Q: The target is a DUF5062 family protein from Motilimonas: MKKVKNEAQLLKKALEIGLKYAAQRGYGQLEKYVTQKDKVEVVYRLLVQDKQITPLPADKEDSQQLKHKLIIWISKMLPADHELLK

The starting binder is a nanobody: QVQLQESGGGLEQPGGSLRLSCATSGVSSRIFFDGWYRQAPGKQRELVATFGSGGNTNYADFVEGRFTISRDNAKNTVYLQMNGLRPEDTAVYYCHALLYNYGTGRIGRYWGQGTQVTVSS

Computed backbone of the complex, before any changes:
């Protein structure tokens, strides 16, 4: 798994945007009800379901790989000159 | 096919108690949170209580310590123990869950059919 610069900050941004996406889709205010680990999984599952990212193979759906998929996703969504991508 | 089935509603006196149950059945699924909403005639559906994925609970202010949410993971069942019932608690109570269905590969919100709770004055 390739390391991405600013991974912790990118993951935080991915969850911020992903949870807003979930709320807009009517899934509720997850921040009160769901652990950080499960927030990663919920956002991942929603993005796969809505075809925003491709799914991992079933045998590779561990926590670290789920986080990496979200990091790659948010890296493509941010402007190329964004400070987190430098 | 995921189904949420409520039970335990009925008629009660003020100050009485009821225990609502909601069983999730059908297929293997992962519940991220579940809980209870209610809807009185002519009013919007409102949150009563939530059982979160880490076991944390959340209650609406009107509960005032009278209701307790709990979960039996072995039975995939969430409960609402309702004590100190008041006439204003009269409503249809709906079970709700956010879950991922391993059989279909879909995440979504699911609701039960509702169970009537009536507290007579």
């Amino acid at each position: 798994m390739k390391k991405v610069k600013n991974e912790a900050q990118l993951l935080k941004k991915a969850l911020e945007i992903g949870l807003k996406y979930a709320a807009q889709r009517g899934y509720g205010q997850l921040e009160k009800y769901v652990t950080q680990k499960d927030k990663v999984e919920v956002v991942y599952r929603l993005l796969v379901q809505d075809k925003q990212i491709t799914p991992l193979p079933a045998d590779k759906e561990d926590s670290q790989q789920l986080k990496h998929k979200l990091i790659i996703w948010i890296s493509k969504m941010l402007p190329a000159d964004h400070e987190l991508l430098k | 096919q995921v189904q949420l089935q409520e039970s335990g509603g009925g008629l009660e006196q003020p100050g009485g108690s009821l225990r609502l149950s909601c069983a999730t059945s059908g297929v293997s699924s992962r519940i991220f949170f579940d809980g209870w909403y209610r809807q009185a005639p002519g009013k919007q559906r409102e949150l009563v209580a939530t059982f979160g994925s880490g076991g944390n609970t959340n209650y609406a202010d009107f509960v005032e310590g009278r209701f307790t949410i709990s979960r039996d993971n072995a039975k995939n069942t969430v409960y609402l123990q309702m004590n100190g019932l008041r006439p204003e608690d009269t409503a249809v109570y709906y079970c709700h869950a956010l879950l991922y269905n391993y059989g279909t590969g879909r995440i979504g919100r699911y609701w039960g059919q509702g169970t009537q709770v009536t507290v007579s004055s």

Where do they meet?

A: The structures and outcomes described here are all computed predictions, unverified by measurement. Numbering is sequential along each chain, with no antibody scheme.

The site spans helices and loops between target G26 and Q49. In CDR1, binder R30 forms salt bridges with target D38 and E41, binder F32 lies against those residues and V42, and binder F33 meets target L30 and Y33. CDR2 gathers around target Y33, while CDR3 covers target G26, Y27, V42, R45, L46 and Q49. Each mutant is made from the running best, initially the starting design, and compared with it.

Q: What is the impact of G54A with I107R on binding strength?

A: Predicted binding strength falls sharply. Binder G54 in CDR2 only grazes target T35, but I107 in CDR3 rests against target V42, R45 and L46. The mutant has no reliable pose. Arginine may suit that partly hydrophobic, positively charged patch poorly, though either change could be responsible.

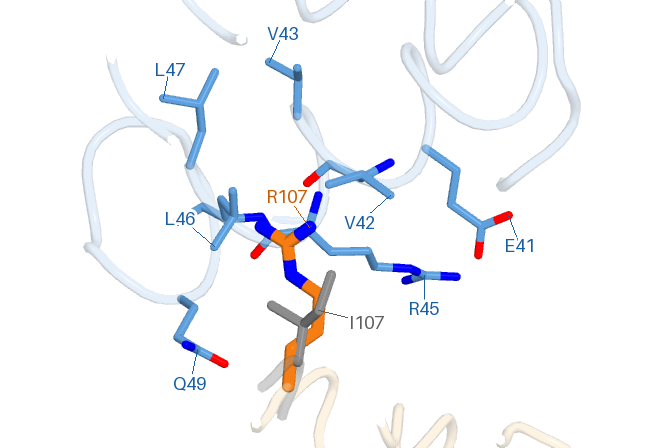
I107R laid onto the earlier pose near target V42, R45 and L46, with the old side chain gray, the new one orange and target residues blue. Here and below, any dashes link polar atoms that lie close in one sampled model; the text goes by what most predictions agree on, which may be fewer bonds.

Q: Do S53I, R106L and I107Y together tend to improve or spoil binding?

A: They are predicted to spoil it badly, leaving the pose uncertain. Binder S53 in CDR2 originally hydrogen-bonds to target D38 and the backbones of Y33 and T35, while binder R106 and I107 both contact target Q49. Losing the serine hydroxyl or crowding position 107 could each contribute.

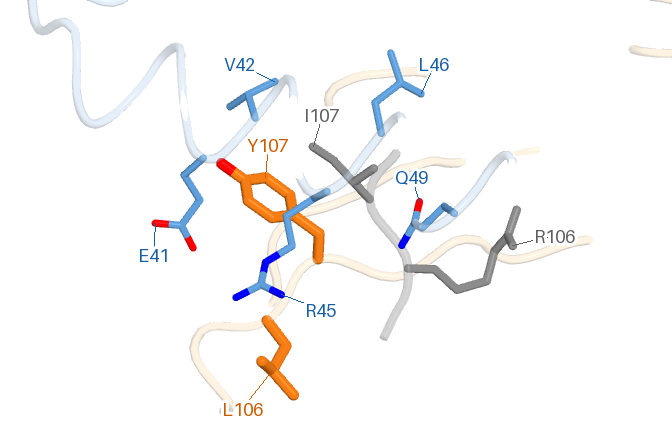
I107Y and R106L with target V42, R45, L46 and Q49.

Q: Suppose L98M and G108L are introduced. What happens?

A: Binding is expected to weaken greatly. In CDR3, L98 sits against target Y27 and V42, and G108 just brushes that tyrosine. No dependable pose emerges for the mutant. Replacing glycine may restrict the loop, but that effect cannot be separated from methionine's.

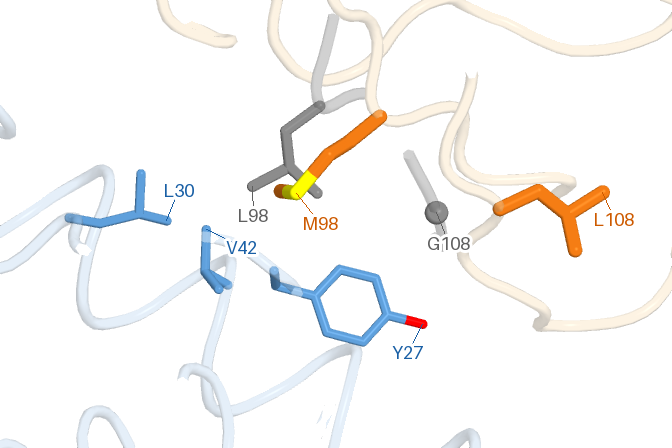
L98M and G108L with target Y27, L30 and V42.

Q: How does R30Y change engagement with the target?

A: It weakens predicted engagement severely, and the binder can no longer be placed with confidence. Binder R30 pairs with the acidic target residues D38 and E41. Tyrosine has no positive charge to offer them, which probably explains the loss.

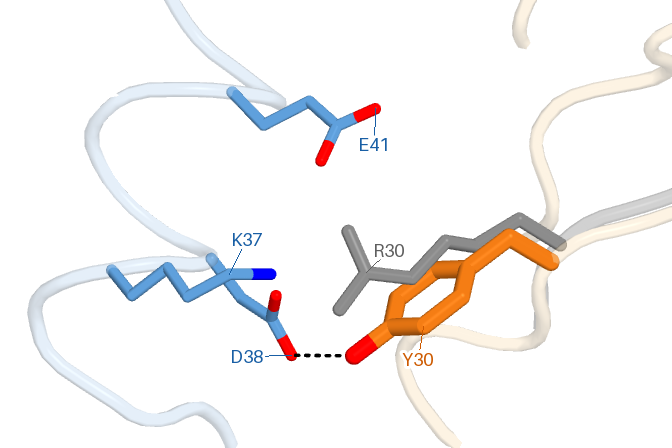
R30Y with target K37, D38 and E41.

Q: Explain what I107T does to binding.

A: It impairs predicted binding. Threonine keeps the backbone hydrogen bond to target Q49 and gains packing and a backbone hydrogen bond with target Y27. However, it gives up isoleucine's contacts with target V42, R45 and L46. A smaller, more polar side chain seems to cover this helix less well.

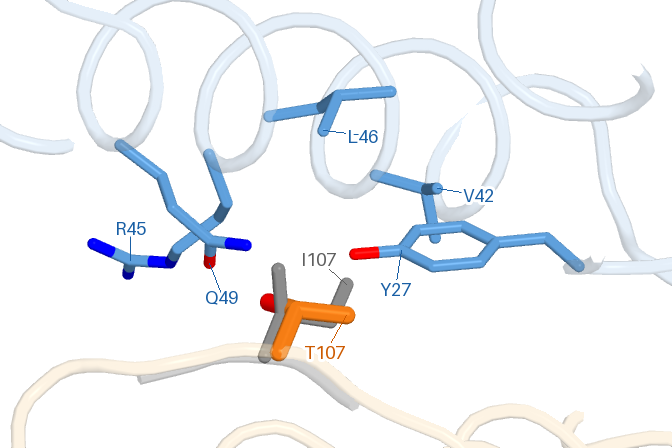
I107T with target Y27, V42, R45, L46 and Q49.

Q: Identify the impact of T50N, Y100D and G105F.

A: Computed binding strength drops steeply, with no trustworthy pose. Beforehand, binder T50 in CDR2 touches target Y33. In CDR3, Y100 lies against target R45 and G105 skims target Q49. Aspartate might seem a natural partner for arginine, but any such benefit fails to rescue this combination.

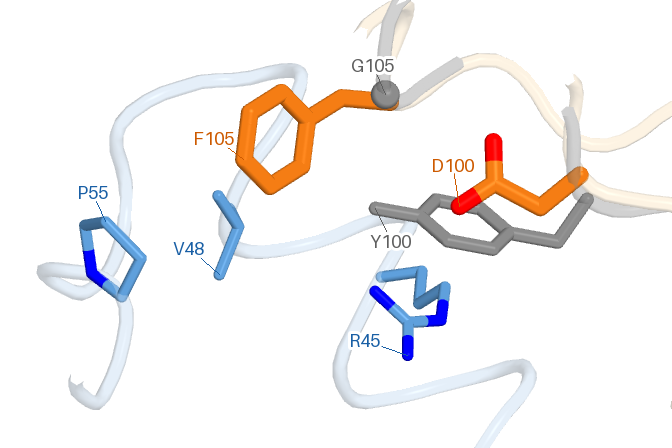
G105F and Y100D with target R45, V48 and P55.

Q: Do F33Y, G105S and I107L improve or spoil binding?

A: They are predicted to improve it, and all three enter the running best. The new binder Y33 keeps phenylalanine's contacts with target L30 and Y33 and adds a hydrogen bond to the target Y27 backbone. Binder L107 trades target V42 and R45 for Y27, retaining L46 and the backbone bond to Q49. Binder S105 remains marginal. The added hydroxyl and the reshaped hydrophobic side chain are both plausible contributors, but neither is isolated.

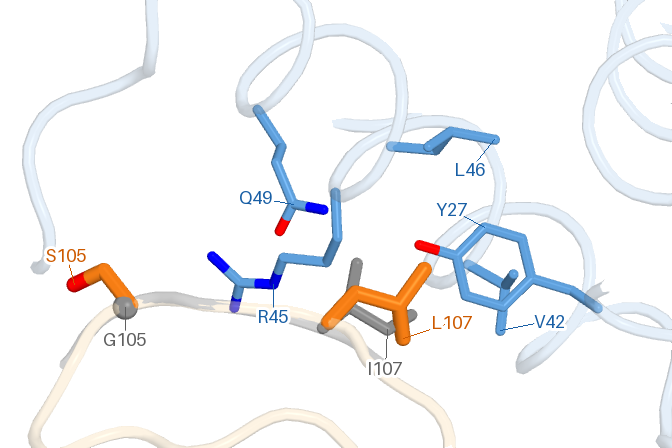
I107L and G105S with target Y27, V42, L46 and Q49.

Q: Suppose Y100N is introduced. What follows?

A: Modelled binding becomes much weaker, and the pose is unresolved. Binder Y100 lies against target R45, and an aromatic ring offers arginine a broad surface, possibly with cation–π attraction. Asparagine is probably too small to substitute.

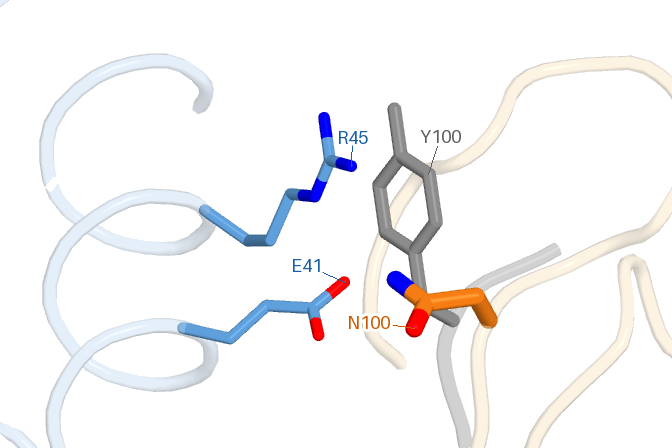
Y100N laid onto the earlier pose near target E41 and R45.

Q: How does L107K alter engagement?

A: It greatly weakens predicted engagement. Leucine nestles against target Y27 and L46, whereas the lysine mutant finds no convincing placement. A positive charge on this hydrophobic patch, near target R45, is likely unfavorable, consistent with the earlier mutant containing I107R.

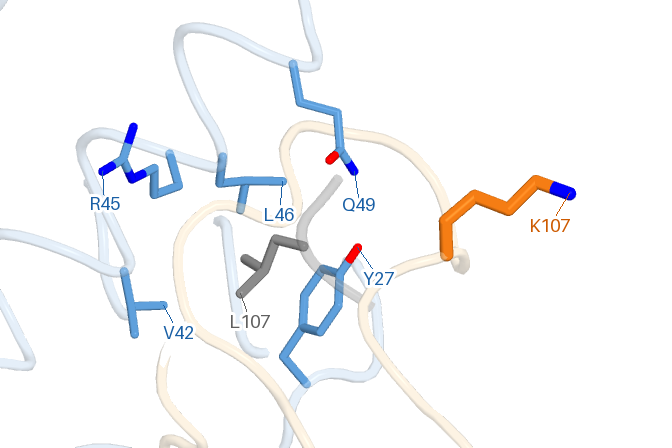
L107K laid onto the earlier pose near target Y27, R45 and L46.

Q: Explain what L98W and R109T do together.

A: They severely impair predicted binding. In the running best, binder L98 touches target Y27 and L30, while R109 in CDR3 leans on target Y27 and hydrogen-bonds to the target G26 backbone. Tryptophan may be too bulky or threonine too short, but without a reliable pose the cause stays open.

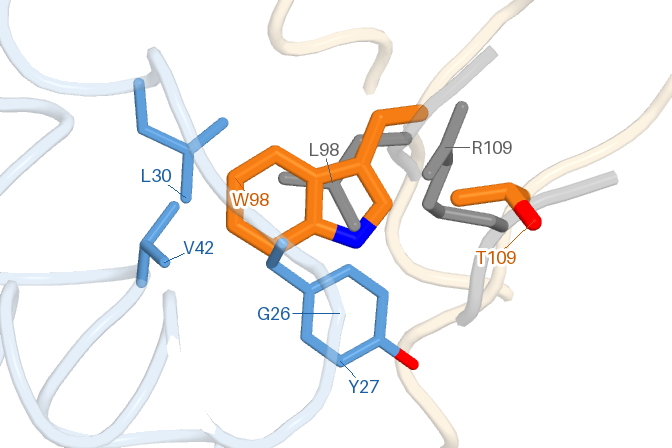
L98W and R109T with target G26, Y27, L30 and V42.

Q: What impact do N58Y and R106Y have?

A: Predicted binding strength increases, and both changes are carried forward. In CDR2, N58 touches only target Y33; tyrosine also lies along target K32 and hydrogen-bonds to its backbone, while binder N56 loses its own bond there. Binder Y106 settles against target Q49, which R106 by now scarcely reaches, and binder L107 gains a backbone hydrogen bond to target Y27. Broader aromatic contact may help at either position.

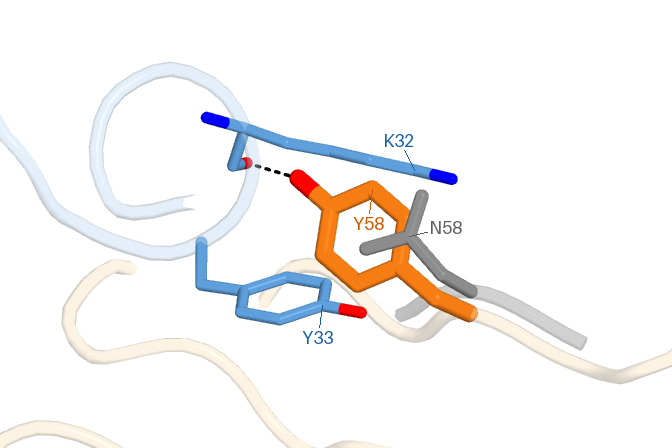
N58Y with target K32 and Y33.

Q: Do T50W, S53N and Y58E tend to help or spoil binding?

A: They spoil it heavily in the prediction. Binder W50 adds contact with target K32, but binder E58 almost loses touch with the target. Binder N53 still bonds to target D38, yet lacks serine's bonds to the target Y33 and T35 backbones and its contact with V34. Those losses probably outweigh anything tryptophan adds.

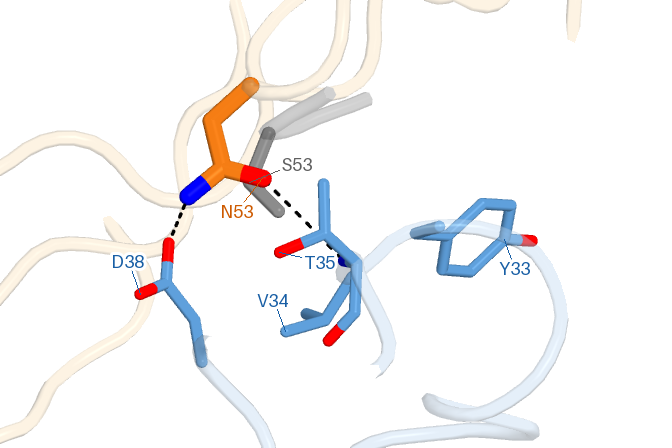
S53N with target Y33, V34, T35 and D38.

Q: Suppose the binder carries Y58V. What happens?

A: Little change is expected, and the running best keeps Y58. Valine still contacts target Y33 but lets go of target K32, whose backbone bonds to binder N56 again. That compensation may explain why tyrosine is dispensable here.

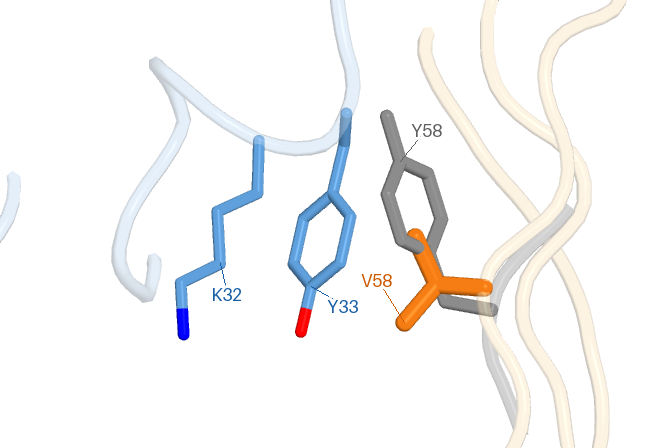
Y58V with target K32 and Y33.

Q: How do the binder changes Y33V and S53F affect engagement?

A: Predicted engagement is far weaker, with no well-defined pose. Valine has less reach than the ring that contacts target L30 and Y33, and no hydroxyl for the target Y27 backbone. Phenylalanine puts bulk where serine fits closely against target Y33 through T35 and D38. Either change could be disruptive.

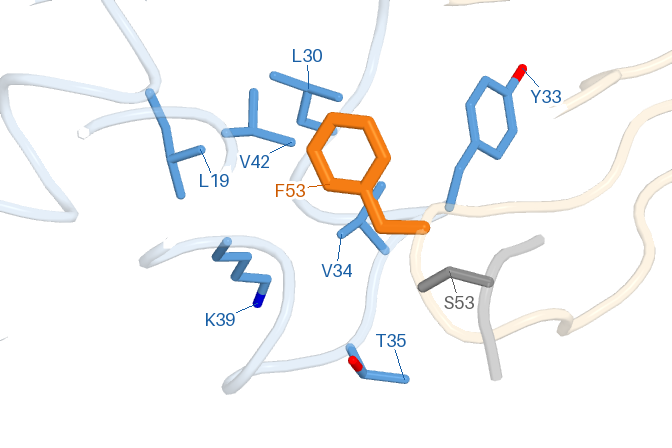
S53F laid onto the earlier pose near target Y33, V34 and T35.

Q: Explain the effect of T50S, S53T and G108L.

A: They greatly impair modelled binding. Binder S50 still meets target Y33, and binder L108 only brushes target Y27, as glycine does. Binder T53 holds target D38 but loses the bonds to the target Y33 and T35 backbones. Elsewhere, binder Y58 loses its bond to target K32, and binder L107 its packing against target Y27. Even threonine's extra methyl may displace CDR2, though the other changes could share the blame.

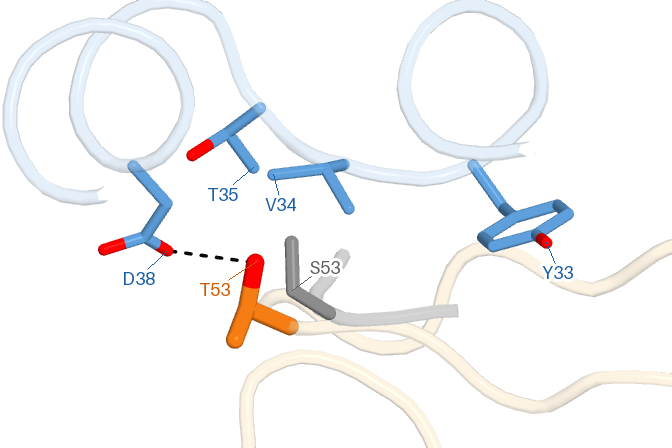
S53T with target Y33, V34, T35 and D38.

Q: Identify the impact of S53E with Y58A.

A: Predicted binding strength decreases markedly, and no credible pose remains. Glutamate replaces the serine bonded to target D38, so charge repulsion and crowding are both plausible. Alanine also removes the ring lying against target K32 and Y33.

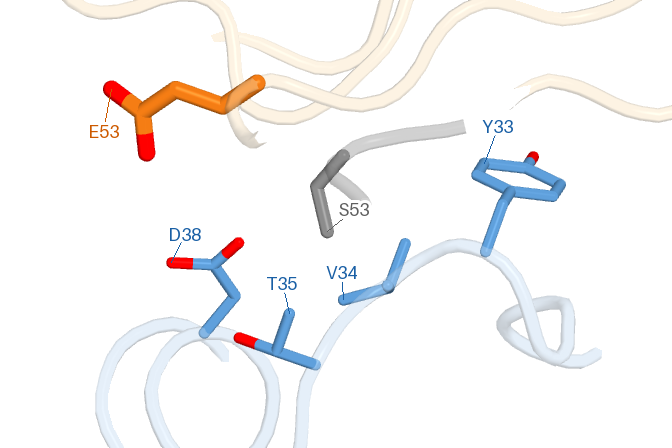
S53E with target Y33, V34, T35 and D38.

Q: Does R109H tend to improve or spoil binding?

A: It is predicted to improve it, and joins the running best. By this stage, binder R109 touches target Y27 but no longer bonds to the target G26 backbone. Histidine restores that bond and keeps the contact, perhaps because its compact ring fits this loop better. Meanwhile, binder Y33 gains target V34 but loses target L30 and its bond to Y27, and binder L107 leaves target L46, so the contacts only partly explain the gain.

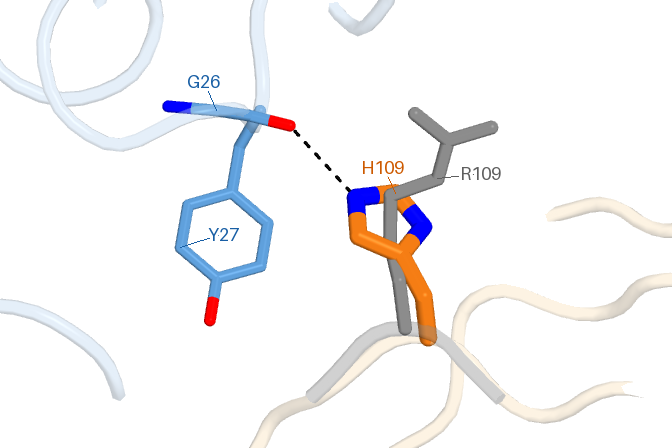
R109H with target G26 and Y27.

Q: Suppose R30K and G103S are introduced. What then?

A: Predicted binding hardly changes, and neither is adopted. Lysine preserves the salt bridges to target D38 and E41, suggesting that charge matters more here than arginine's shape. Position 103 in CDR3 makes no lasting target contact either way. Binder Y33 loses touch with target V34 at no evident cost.

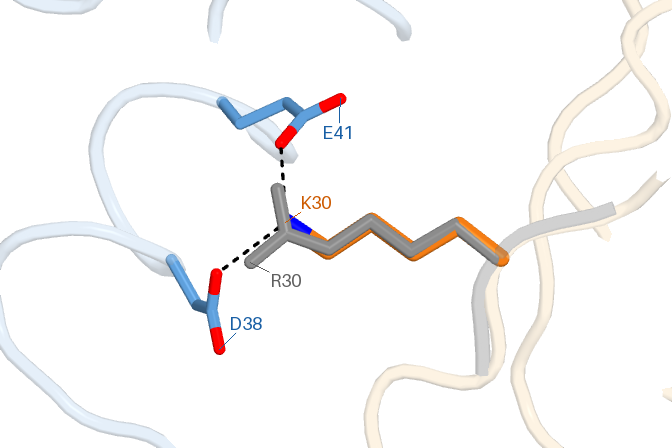
R30K with target D38 and E41.

Q: How does G54N change engagement?

A: It weakens predicted engagement, so glycine stays. Where glycine hardly reaches target T35, asparagine contacts target Y33 through T35 and bonds to the target K32 and Y33 backbones. Binder F32 and N56 gain contacts too, and binder Y33 shifts from target V34 to L30. However, binder S53 loses target V34 and its bond to the T35 backbone. Disturbing that serine or straining the loop may cost more than the new contacts return.

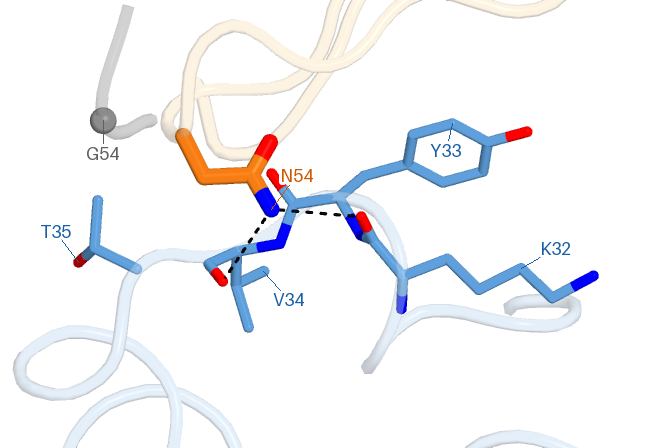
G54N with target K32, Y33, V34 and T35.

Q: Which design is best overall?

A: The one carrying F33Y, N58Y, G105S, R106Y, I107L and R109H, which is predicted to bind far better than the start.

Its sequence is: QVQLQESGGGLEQPGGSLRLSCATSGVSSRIFYDGWYRQAPGKQRELVATFGSGGNTYYADFVEGRFTISRDNAKNTVYLQMNGLRPEDTAVYYCHALLYNYGTSYLGHYWGQGTQVTVSS

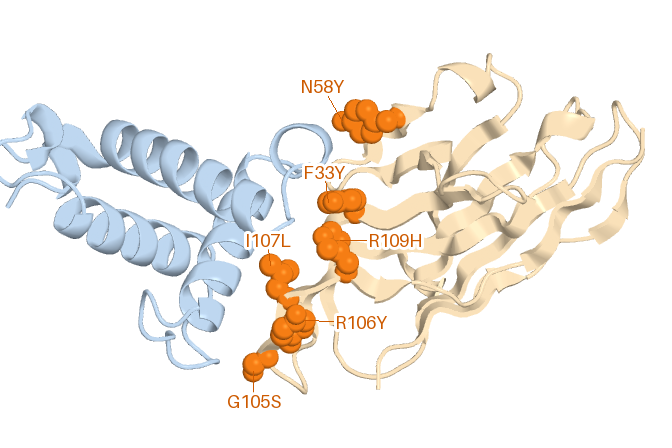
The whole final complex, with the target pale blue, the binder pale orange and side chains that differ from the start as orange spheres.

Q: What does this target want from a binder?

A: The predictions favor a positive charge at binder position 30, arginine or lysine, facing target D38 and E41. In CDR3, they favor tyrosine at 100 against target R45, an aliphatic side chain such as leucine or isoleucine at 107 near target Y27 and L46, and histidine at 109 beside target G26 and Y27. Single changes support each of these preferences.

From combined changes, they also favor serine at binder position 53, bonded to target D38 and the nearby backbone, along with leucine at 98 and tyrosines at 33 and 106. Binder F32 and T50 supply further packing, although their individual contributions are unknown. Position 58 accepts tyrosine or valine against target Y33.

The predictions argue against removing the charge at binder position 30, replacing the ring at 100 with a small polar group, or putting polar or charged residues at 107. Enlarging 53 or 108 looks risky, though neither is changed alone. At 54 they favor keeping glycine, even over a side chain that touches more of the target.